Scientist: The target is a 7,8-dihydroneopterin aldolase from Sphingobacteriaceae, and the binder is a nanobody, each numbered sequentially along its chain.

Target: MLKVALHDVKFYAYHGFYAEEQILGGKYLVDVEVIFNPKKVDDDLVNTVNYEELYSILSAEMKQPRKLLETLVQEMIDQITQKFPFLAQVKIGLKKLNPPLPGEVGYSLVEITWIKEA

Starting nanobody: QVQLQESGGGLVQAGGSLRLSCAASGSIISKHSVTWYRQAPGKQREWVATMPVNGPDYYASSVEGRFTLSRDNAKNTVYLQMNSLKPEDTAVYYCNLYKQRRRYWGQGTQVTVSS

A model of the two together, with the target as the first chain:
Amino acid sequence: MLKVALHDVKFYAYHGFYAEEQILGGKYLVDVEVIFNPKKVDDDLVNTVNYEELYSILSAEMKQPRKLLETLVQEMIDQITQKFPFLAQVKIGLKKLNPPLPGEVGYSLVEITWIKEA
Amino acid sequence: QVQLQESGGGLVQAGGSLRLSCAASGSIISKHSVTWYRQAPGKQREWVATMPVNGPDYYASSVEGRFTLSRDNAKNTVYLQMNSLKPEDTAVYYCNLYKQRRRYWGQGTQVTVSS
Repeated sequence: MLKVALHDVKFYAYHGFYAEEQILGGKYLVDVEVIFNPKKVDDDLVNTVNYEELYSILSAEMKQPRKLLETLVQEMIDQITQKFPFLAQVKIGLKKLNPPLPGEVGYSLVEITWIKEA
Repeated sequence: QVQLQESGGGLVQAGGSLRLSCAASGSIISKHSVTWYRQAPGKQREWVATMPVNGPDYYASSVEGRFTLSRDNAKNTVYLQMNSLKPEDTAVYYCNLYKQRRRYWGQGTQVTVSS
């Protein structure tokens, strides 16, 4: 199986449940990993998943503010799996830096792993 | 607005063959990934095969070696050649195109494989 990934993709965005987050925004890191069975053409492995297309999906979804980060991560997965139906697995992690919690917290993480059934 | 129309379904005996067609409005087949899904009664919709814009075609393990994708750009049509059909292949087959973060579906065509 072939893994294609982008790590530590930086965004400034306006997600969150609280109005202050929606107005002021915050810093986010996104990780995406996709796994599929590659095909050989004339004994060469072919990567059919373009890094730019993965980035474009992440960027478009990050521009759509969401109250729940779980919703955002699920929509990223939905878009990737709809565009690349041959994928066996997609994993997306969304870190919110300096989340609005009483203590000092570096980031919160929402991560979903999608695995194609059957 | 994208419109897709499947055709070529029908009743066939096990071991037989059918060719499904997915015709699209406009000249969009060569510019977008085209995917076949199928859904048997009472089951979830299942991925069958994908023709990406670039690169090789991909098939579900249950159909690989039996089903083949092809394209006729002049007719703006994608074909699914289904050989060595099994009763387990009985389903409604849907053509799907992904464009601008939206999926476009045809109405489906019924394939019934009798033993």

How does this design sit?

Colleague: All structures and binding effects here come from computation, not measurement. CDR3 meets the target's helices at Ala60, Glu61, Gln79, Gln82 and Lys83. CDR2 lies against the target's loop residues Lys39, Val46, Thr48 and Phe86, and binder Thr35 and Trp47 rest on target Pro85. Each mutant is built on, and compared with, the best design so far, the incumbent.

Scientist: What do Asn54Tyr, Pro56Asp and Tyr98Ser do to the binder?

Colleague: Predicted binding is greatly reduced, and no reliable pose emerges. Binder Tyr98 hydrogen-bonds to target Gln79 and lies against Gln82 and Lys83, a span serine probably cannot cover. Aspartate also puts a charge where binder Pro56 meets target Val46 and Lys39.

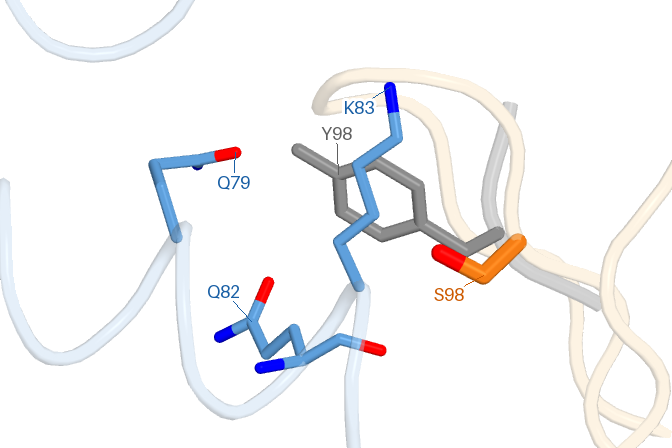
Tyr98Ser overlaid on the earlier pose near target Gln79, Gln82 and Lys83, with the old side chain gray, the new orange and the target blue. Throughout, dashed lines are the polar contacts of just the one model drawn; some don't hold up in repeat predictions, and the text doesn't count them.

Scientist: And Thr50Lys, Tyr58Ile and Tyr98Phe?

Colleague: They are predicted to be severely damaging, leaving the placement uncertain. Binder Tyr58 contacts target Lys39, Thr48 and Phe86 and hydrogen-bonds to Thr48. Both tyrosine hydroxyls disappear, while a charged lysine replaces a threonine touching target Phe86. Any of these could contribute.

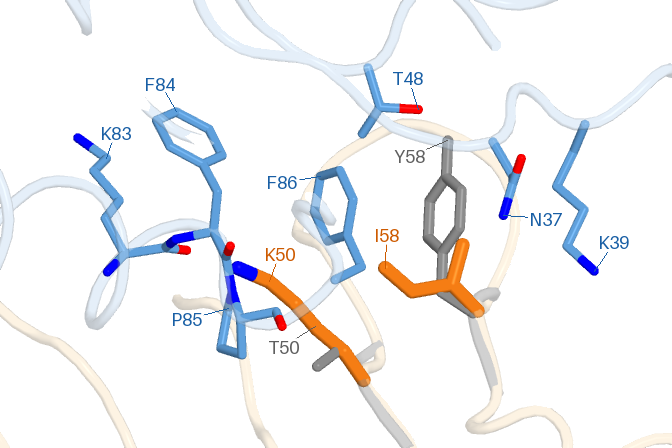
Tyr58Ile and Thr50Lys on the earlier pose, with target Lys39, Thr48 and Phe86.

Scientist: What about Pro52Leu with Arg101Tyr?

Colleague: The modelled interface improves, and this becomes the incumbent. Binder Leu52 keeps proline's contact with target Thr48, which binder Pro56 now also touches. Tyr101 gives up arginine's salt bridge to target Glu61 but adds Ile57 to its contacts with Ala60 and Gln79, and its backbone still bonds to Gln79. A ring may suit this partly nonpolar patch, though the two replacements cannot be separated.

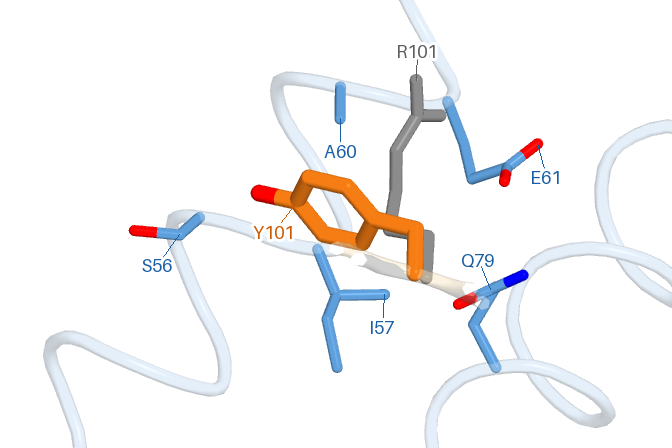
Arg101Tyr beside target Ile57, Ala60, Glu61 and Gln79.

Scientist: Suppose we take Asn54Tyr, Pro56Leu and Tyr101Ser.

Colleague: The modelled interface deteriorates sharply, with no dependable pose. Serine removes the ring over target Ile57 and Ala60, a plausible cost. Binder Pro56, against target Lys39 and Thr48, changes too, as does Asn54, which has no stable contact.

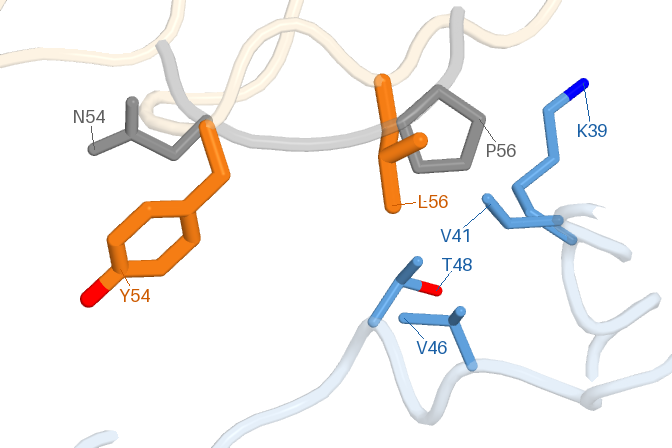
Pro56Leu and Asn54Tyr near target Lys39, Val46 and Thr48.

Scientist: How do Thr50Ser and Asp57Ser fare?

Colleague: They are predicted to be strongly deleterious. Before and after, binder position 50 only grazes target Pro85 and Phe86, and position 57 grazes target Lys39. Binder Leu52 even gains contact with Phe86, so the contacts don't explain the loss.

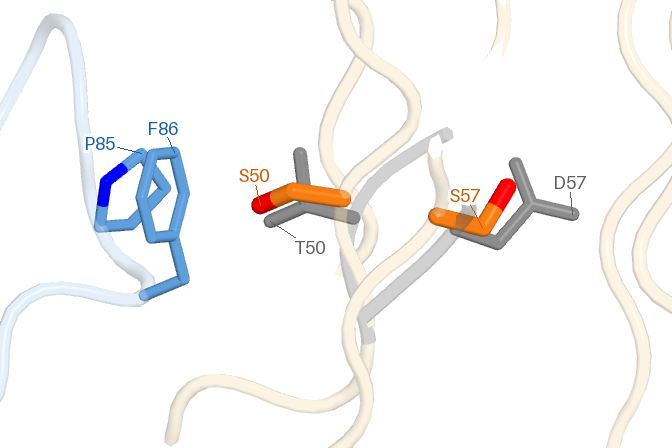
Thr50Ser and Asp57Ser, with target Pro85 and Phe86.

Scientist: And Asp57Pro with Arg103Gln?

Colleague: Predicted binding falls steeply, and the pose is unresolved. In the incumbent, binder Asp57 brushes target Lys39 and Arg103 lies against target Gln82. Proline restricts the backbone and lacks an amide hydrogen, so it may distort CDR2.

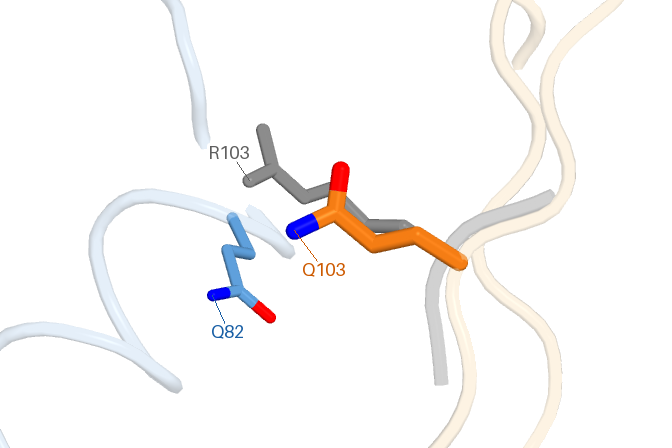
Arg103Gln on the earlier pose, beside target Gln82.

Scientist: What happens with Ile29Val and Gln100Asp?

Colleague: Predicted binding is essentially unchanged, so the incumbent stays. Neither position holds a steady contact with the target before or after, which fits a neutral result.

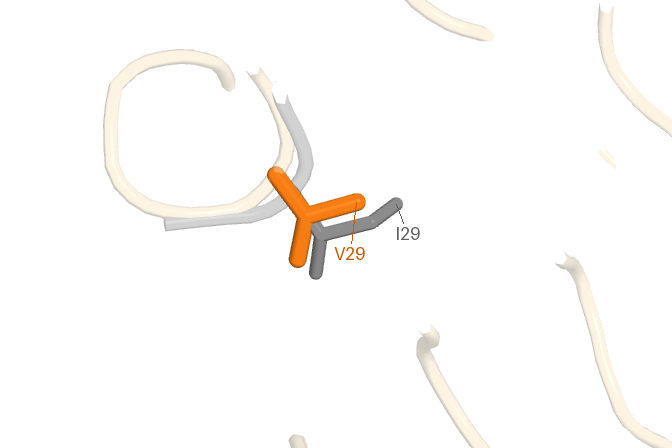
Ile29Val, with no target residue close enough to draw.

Scientist: Consider Asp57Ile with Tyr101Phe.

Colleague: That pair is predicted to be very damaging. Binder Phe101 keeps the contacts with target Ile57, Ala60 and Gln79, and position 57 still skims target Lys39. Binder Leu52 and Tyr58 even pick up target Phe86 and Pro38, respectively. The contacts leave this drop unexplained.

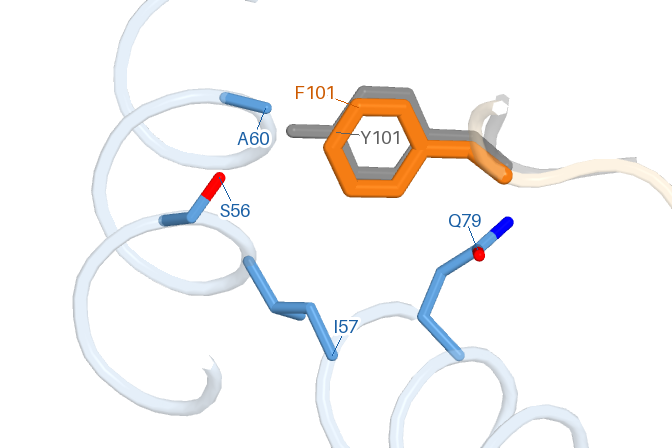
Tyr101Phe with target Ser56, Ile57, Ala60 and Gln79.

Scientist: What of Thr50Arg, Tyr98Gly and Tyr101Thr?

Colleague: The modelled interface deteriorates badly, and no trustworthy pose remains. Both CDR3 rings that cover the target's helices are removed, and a long, charged arginine arrives near target Pro85 and Phe86, where it may fit poorly.

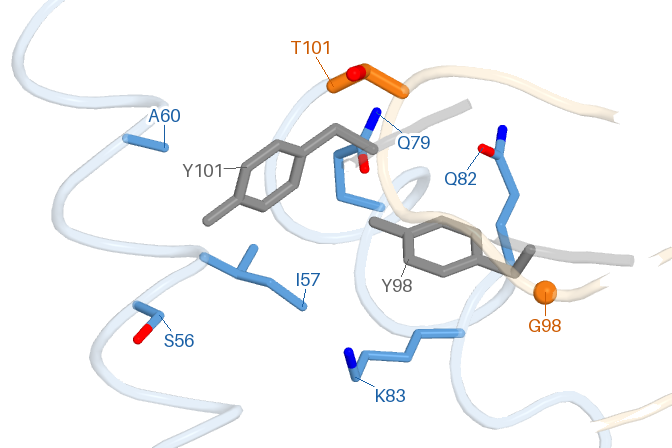
Tyr101Thr and Tyr98Gly on the earlier pose, with target Ile57, Ala60, Gln79 and Lys83.

Scientist: And Tyr58Phe with Arg103Pro?

Colleague: Predicted binding is much reduced, without a settled pose. Phenylalanine keeps the ring but lacks the hydroxyl for bonding to target Thr48. Proline replaces the arginine against target Gln82 and could bend CDR3, so the hydroxyl's own worth stays unknown.

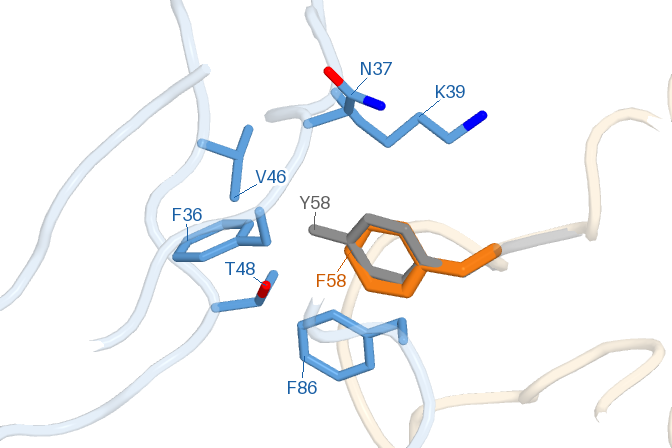
Tyr58Phe on the earlier pose, among target Asn37, Lys39, Thr48 and Phe86.

Scientist: How about Ile29Val, Ser33Asn and Arg103Gln?

Colleague: These are predicted to be beneficial, and all three carry forward. Where serine has no steady contact, binder Asn33 hydrogen-bonds to the backbone of target Lys83, perhaps thanks to its longer reach. Gln103 keeps the contact with target Gln82, Val29 stays clear, and Leu52 gains target Phe86. The new bond is a plausible contributor, but it is not isolated.

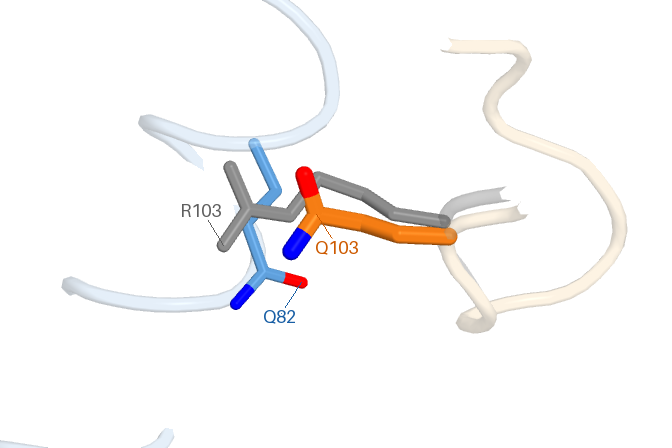
Arg103Gln beside target Gln82.

Scientist: What do Thr35Phe and Tyr98Asp give?

Colleague: The modelled interface deteriorates greatly, with no credible pose. Phenylalanine may be too bulky where binder Thr35 meets target Pro85, and aspartate offers little of Tyr98's broad surface against target Gln82 and Lys83.

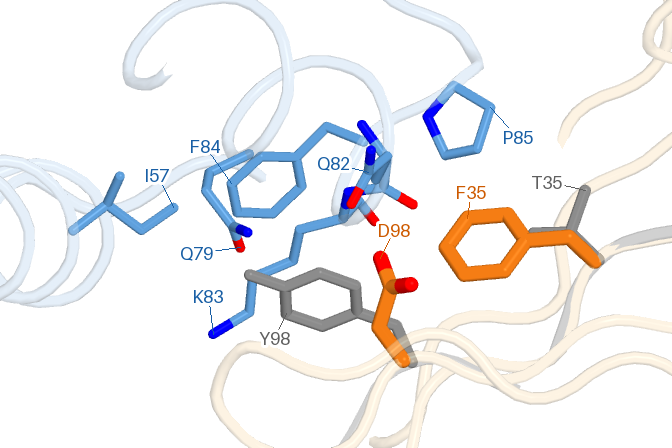
Tyr98Asp and Thr35Phe on the earlier pose, with target Gln79, Gln82, Lys83 and Pro85.

Scientist: And Lys31Thr, His32Asn and Asp57Pro?

Colleague: They are predicted to be highly deleterious, and the placement is again uncertain. Binder Lys31 and His32 have no lasting target contact, and Asp57 only brushes target Lys39. Both mutants with proline at 57 lose their pose, suggesting a problem with loop shape.

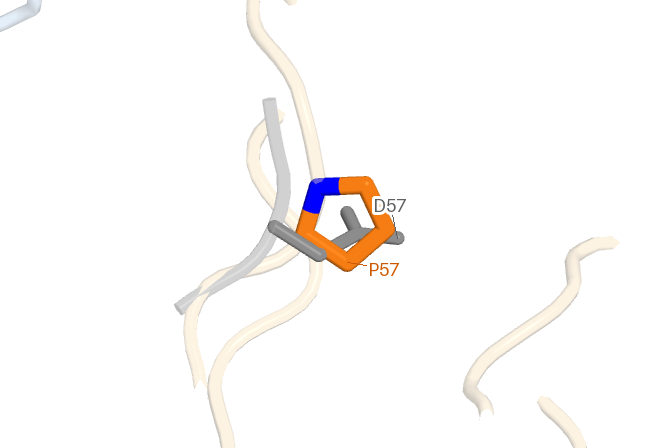
Asp57Pro on the earlier pose, with no target residue close enough to draw.

Scientist: Take Gly55Tyr, Tyr58Glu and Tyr101Leu.

Colleague: Predicted binding drops heavily, with no firm pose. Glutamate puts a charge in place of the ring against target Phe86. Leucine cannot make the hydrogen bond that the incumbent's Tyr101 now forms with the backbone of target Ser56. Tyrosine at 55 may also crowd target Thr48, which glycine just skims.

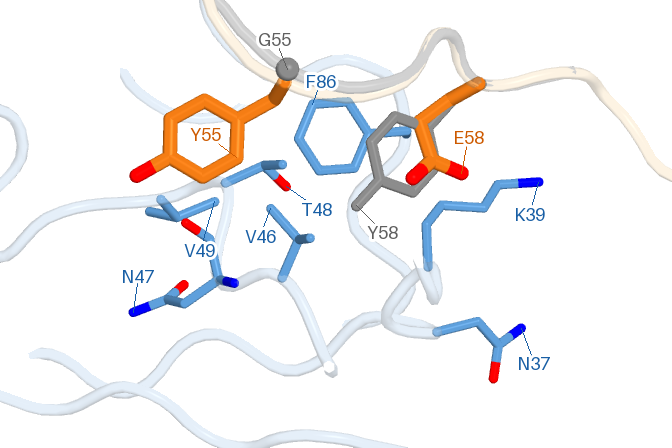
Tyr58Glu and Gly55Tyr on the earlier pose, near target Lys39, Thr48 and Phe86.

Scientist: What about Ile28Ser with Pro56Ile?

Colleague: Predicted binding is improved, making this the incumbent. Position 28 has no steady target contact either way. Binder Ile56 keeps target Lys39 and Thr48 and adds Val46, a natural partner for a branched nonpolar side chain. Binder Asp57's backbone now bonds to Lys39, and Tyr58 to the backbone of target Asn37, although binder Glu64 loses its salt bridge to Lys39. Replacing proline may let CDR2 settle closer, but Ser28 could contribute indirectly.

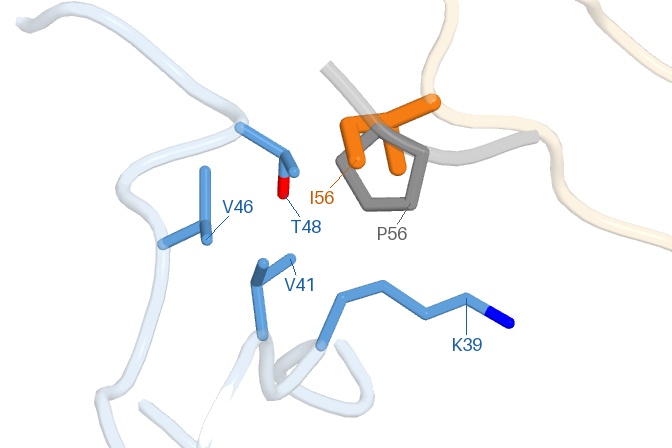
Pro56Ile with target Lys39, Val41, Val46 and Thr48.

Scientist: And Asn33Phe, Ile56Thr and Tyr58Val?

Colleague: The set is predicted to be severely damaging, and no pose is convincing. Phenylalanine cannot reproduce Asn33's bond to target Lys83, threonine offers target Val46 less nonpolar surface, and valine lacks both the ring and the hydroxyl of Tyr58.

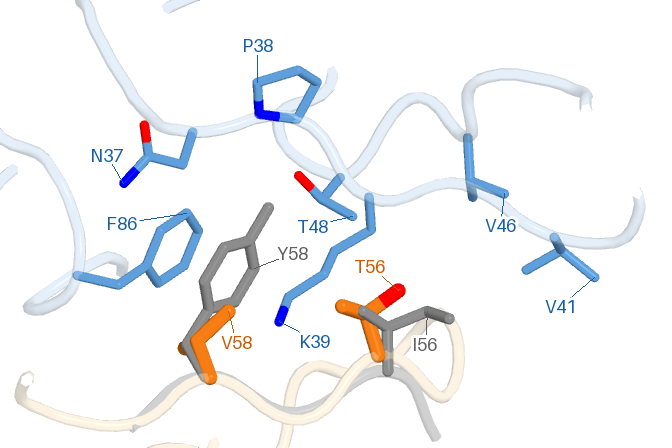
Tyr58Val and Ile56Thr on the earlier pose, with target Asn37, Lys39, Val46, Thr48 and Phe86.

Scientist: How does Asp57Gln with Tyr98Asn do?

Colleague: The modelled interface deteriorates markedly. Binder Asn98 bonds to target Lys83 but loses tyrosine's packing and its bond to Gln79, while Gln57 loses the backbone bond to target Lys39. Binder Gln100 and Gln103 gain hydrogen bonds, but Asn33 and Tyr101 each lose one, and Thr35 leaves target Pro85. The new polar contacts apparently cannot compensate.

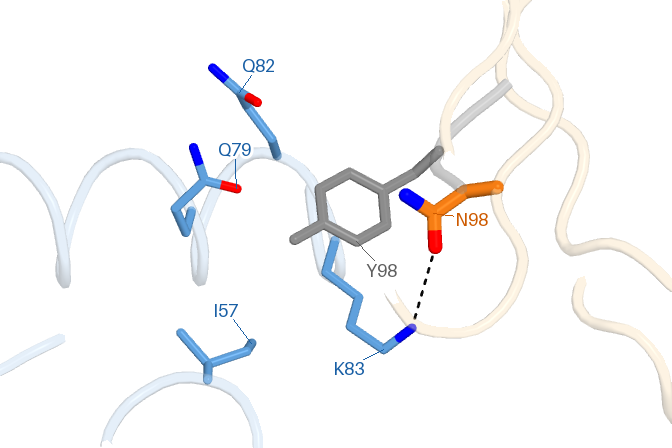
Tyr98Asn with target Ile57, Gln79, Gln82 and Lys83.

Scientist: What about Tyr98Gln, Tyr101Phe and Gln103Ser?

Colleague: Predicted binding is far weaker. Binder Gln98 and Phe101 keep most of the packing, but both bonds to target Gln79 and the one to Ser56 vanish, and Ser103 hardly reaches target Gln82. Packing alone seems insufficient on these helices.

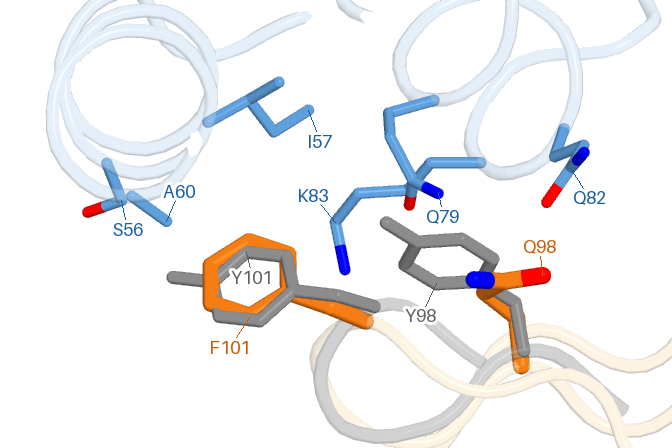
Tyr101Phe and Tyr98Gln with target Ser56, Ala60, Gln79, Gln82 and Lys83.

Scientist: And Asn54Gln with Tyr98Asn?

Colleague: That is predicted to be strongly deleterious. Position 54 makes no steady contact either way. Binder Asn98 touches only target Lys83, and Tyr101 loses its backbone bond to target Gln79, hinting that Tyr98 also helps position its neighbor.

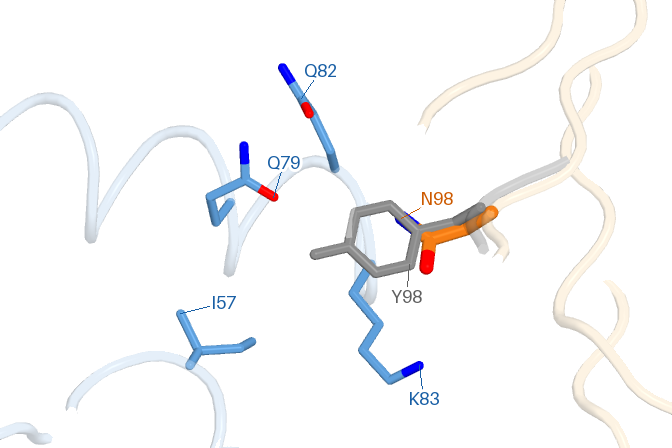
Tyr98Asn beside target Ile57, Gln79, Gln82 and Lys83.

Scientist: Which design is best overall?

Colleague: The incumbent carrying Ile28Ser, Ile29Val, Ser33Asn, Pro52Leu, Pro56Ile, Arg101Tyr and Arg103Gln. Its predicted binding is greatly improved over the start, and its interface is modelled with confidence.

Final nanobody: QVQLQESGGGLVQAGGSLRLSCAASGSSVSKHNVTWYRQAPGKQREWVATMLVNGIDYYASSVEGRFTLSRDNAKNTVYLQMNSLKPEDTAVYYCNLYKQYRQYWGQGTQVTVSS

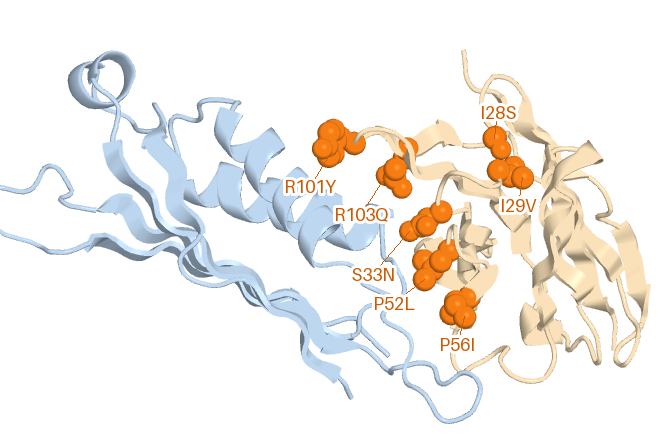
The final complex, with the target pale blue, the binder pale orange and side chains that differ from the start as orange spheres.

Scientist: So what does this target want from a binder?

Colleague: The predictions favor three binder tyrosines that combine packing with hydrogen bonds: Tyr58 at target Asn37, Lys39, Thr48 and Phe86, Tyr98 at Gln79, Gln82 and Lys83, and Tyr101 at Ser56, Ile57 and Ala60. They favor nonpolar Leu52 and Ile56 against the target's loops, and the amides Asn33 and Gln103 at target Lys83 and Gln82. Binder Thr35, Tyr37, Trp47 and Thr50 cover target Pro85 and Phe86. The starting salt bridges appear dispensable.

The predictions disfavor replacing those tyrosines, even with phenylalanine, putting bulk or charge at binder positions 35 and 50, and exchanging Asp57, despite its modest contacts. Every mutant combines replacements, so these preferences for single positions remain inferences.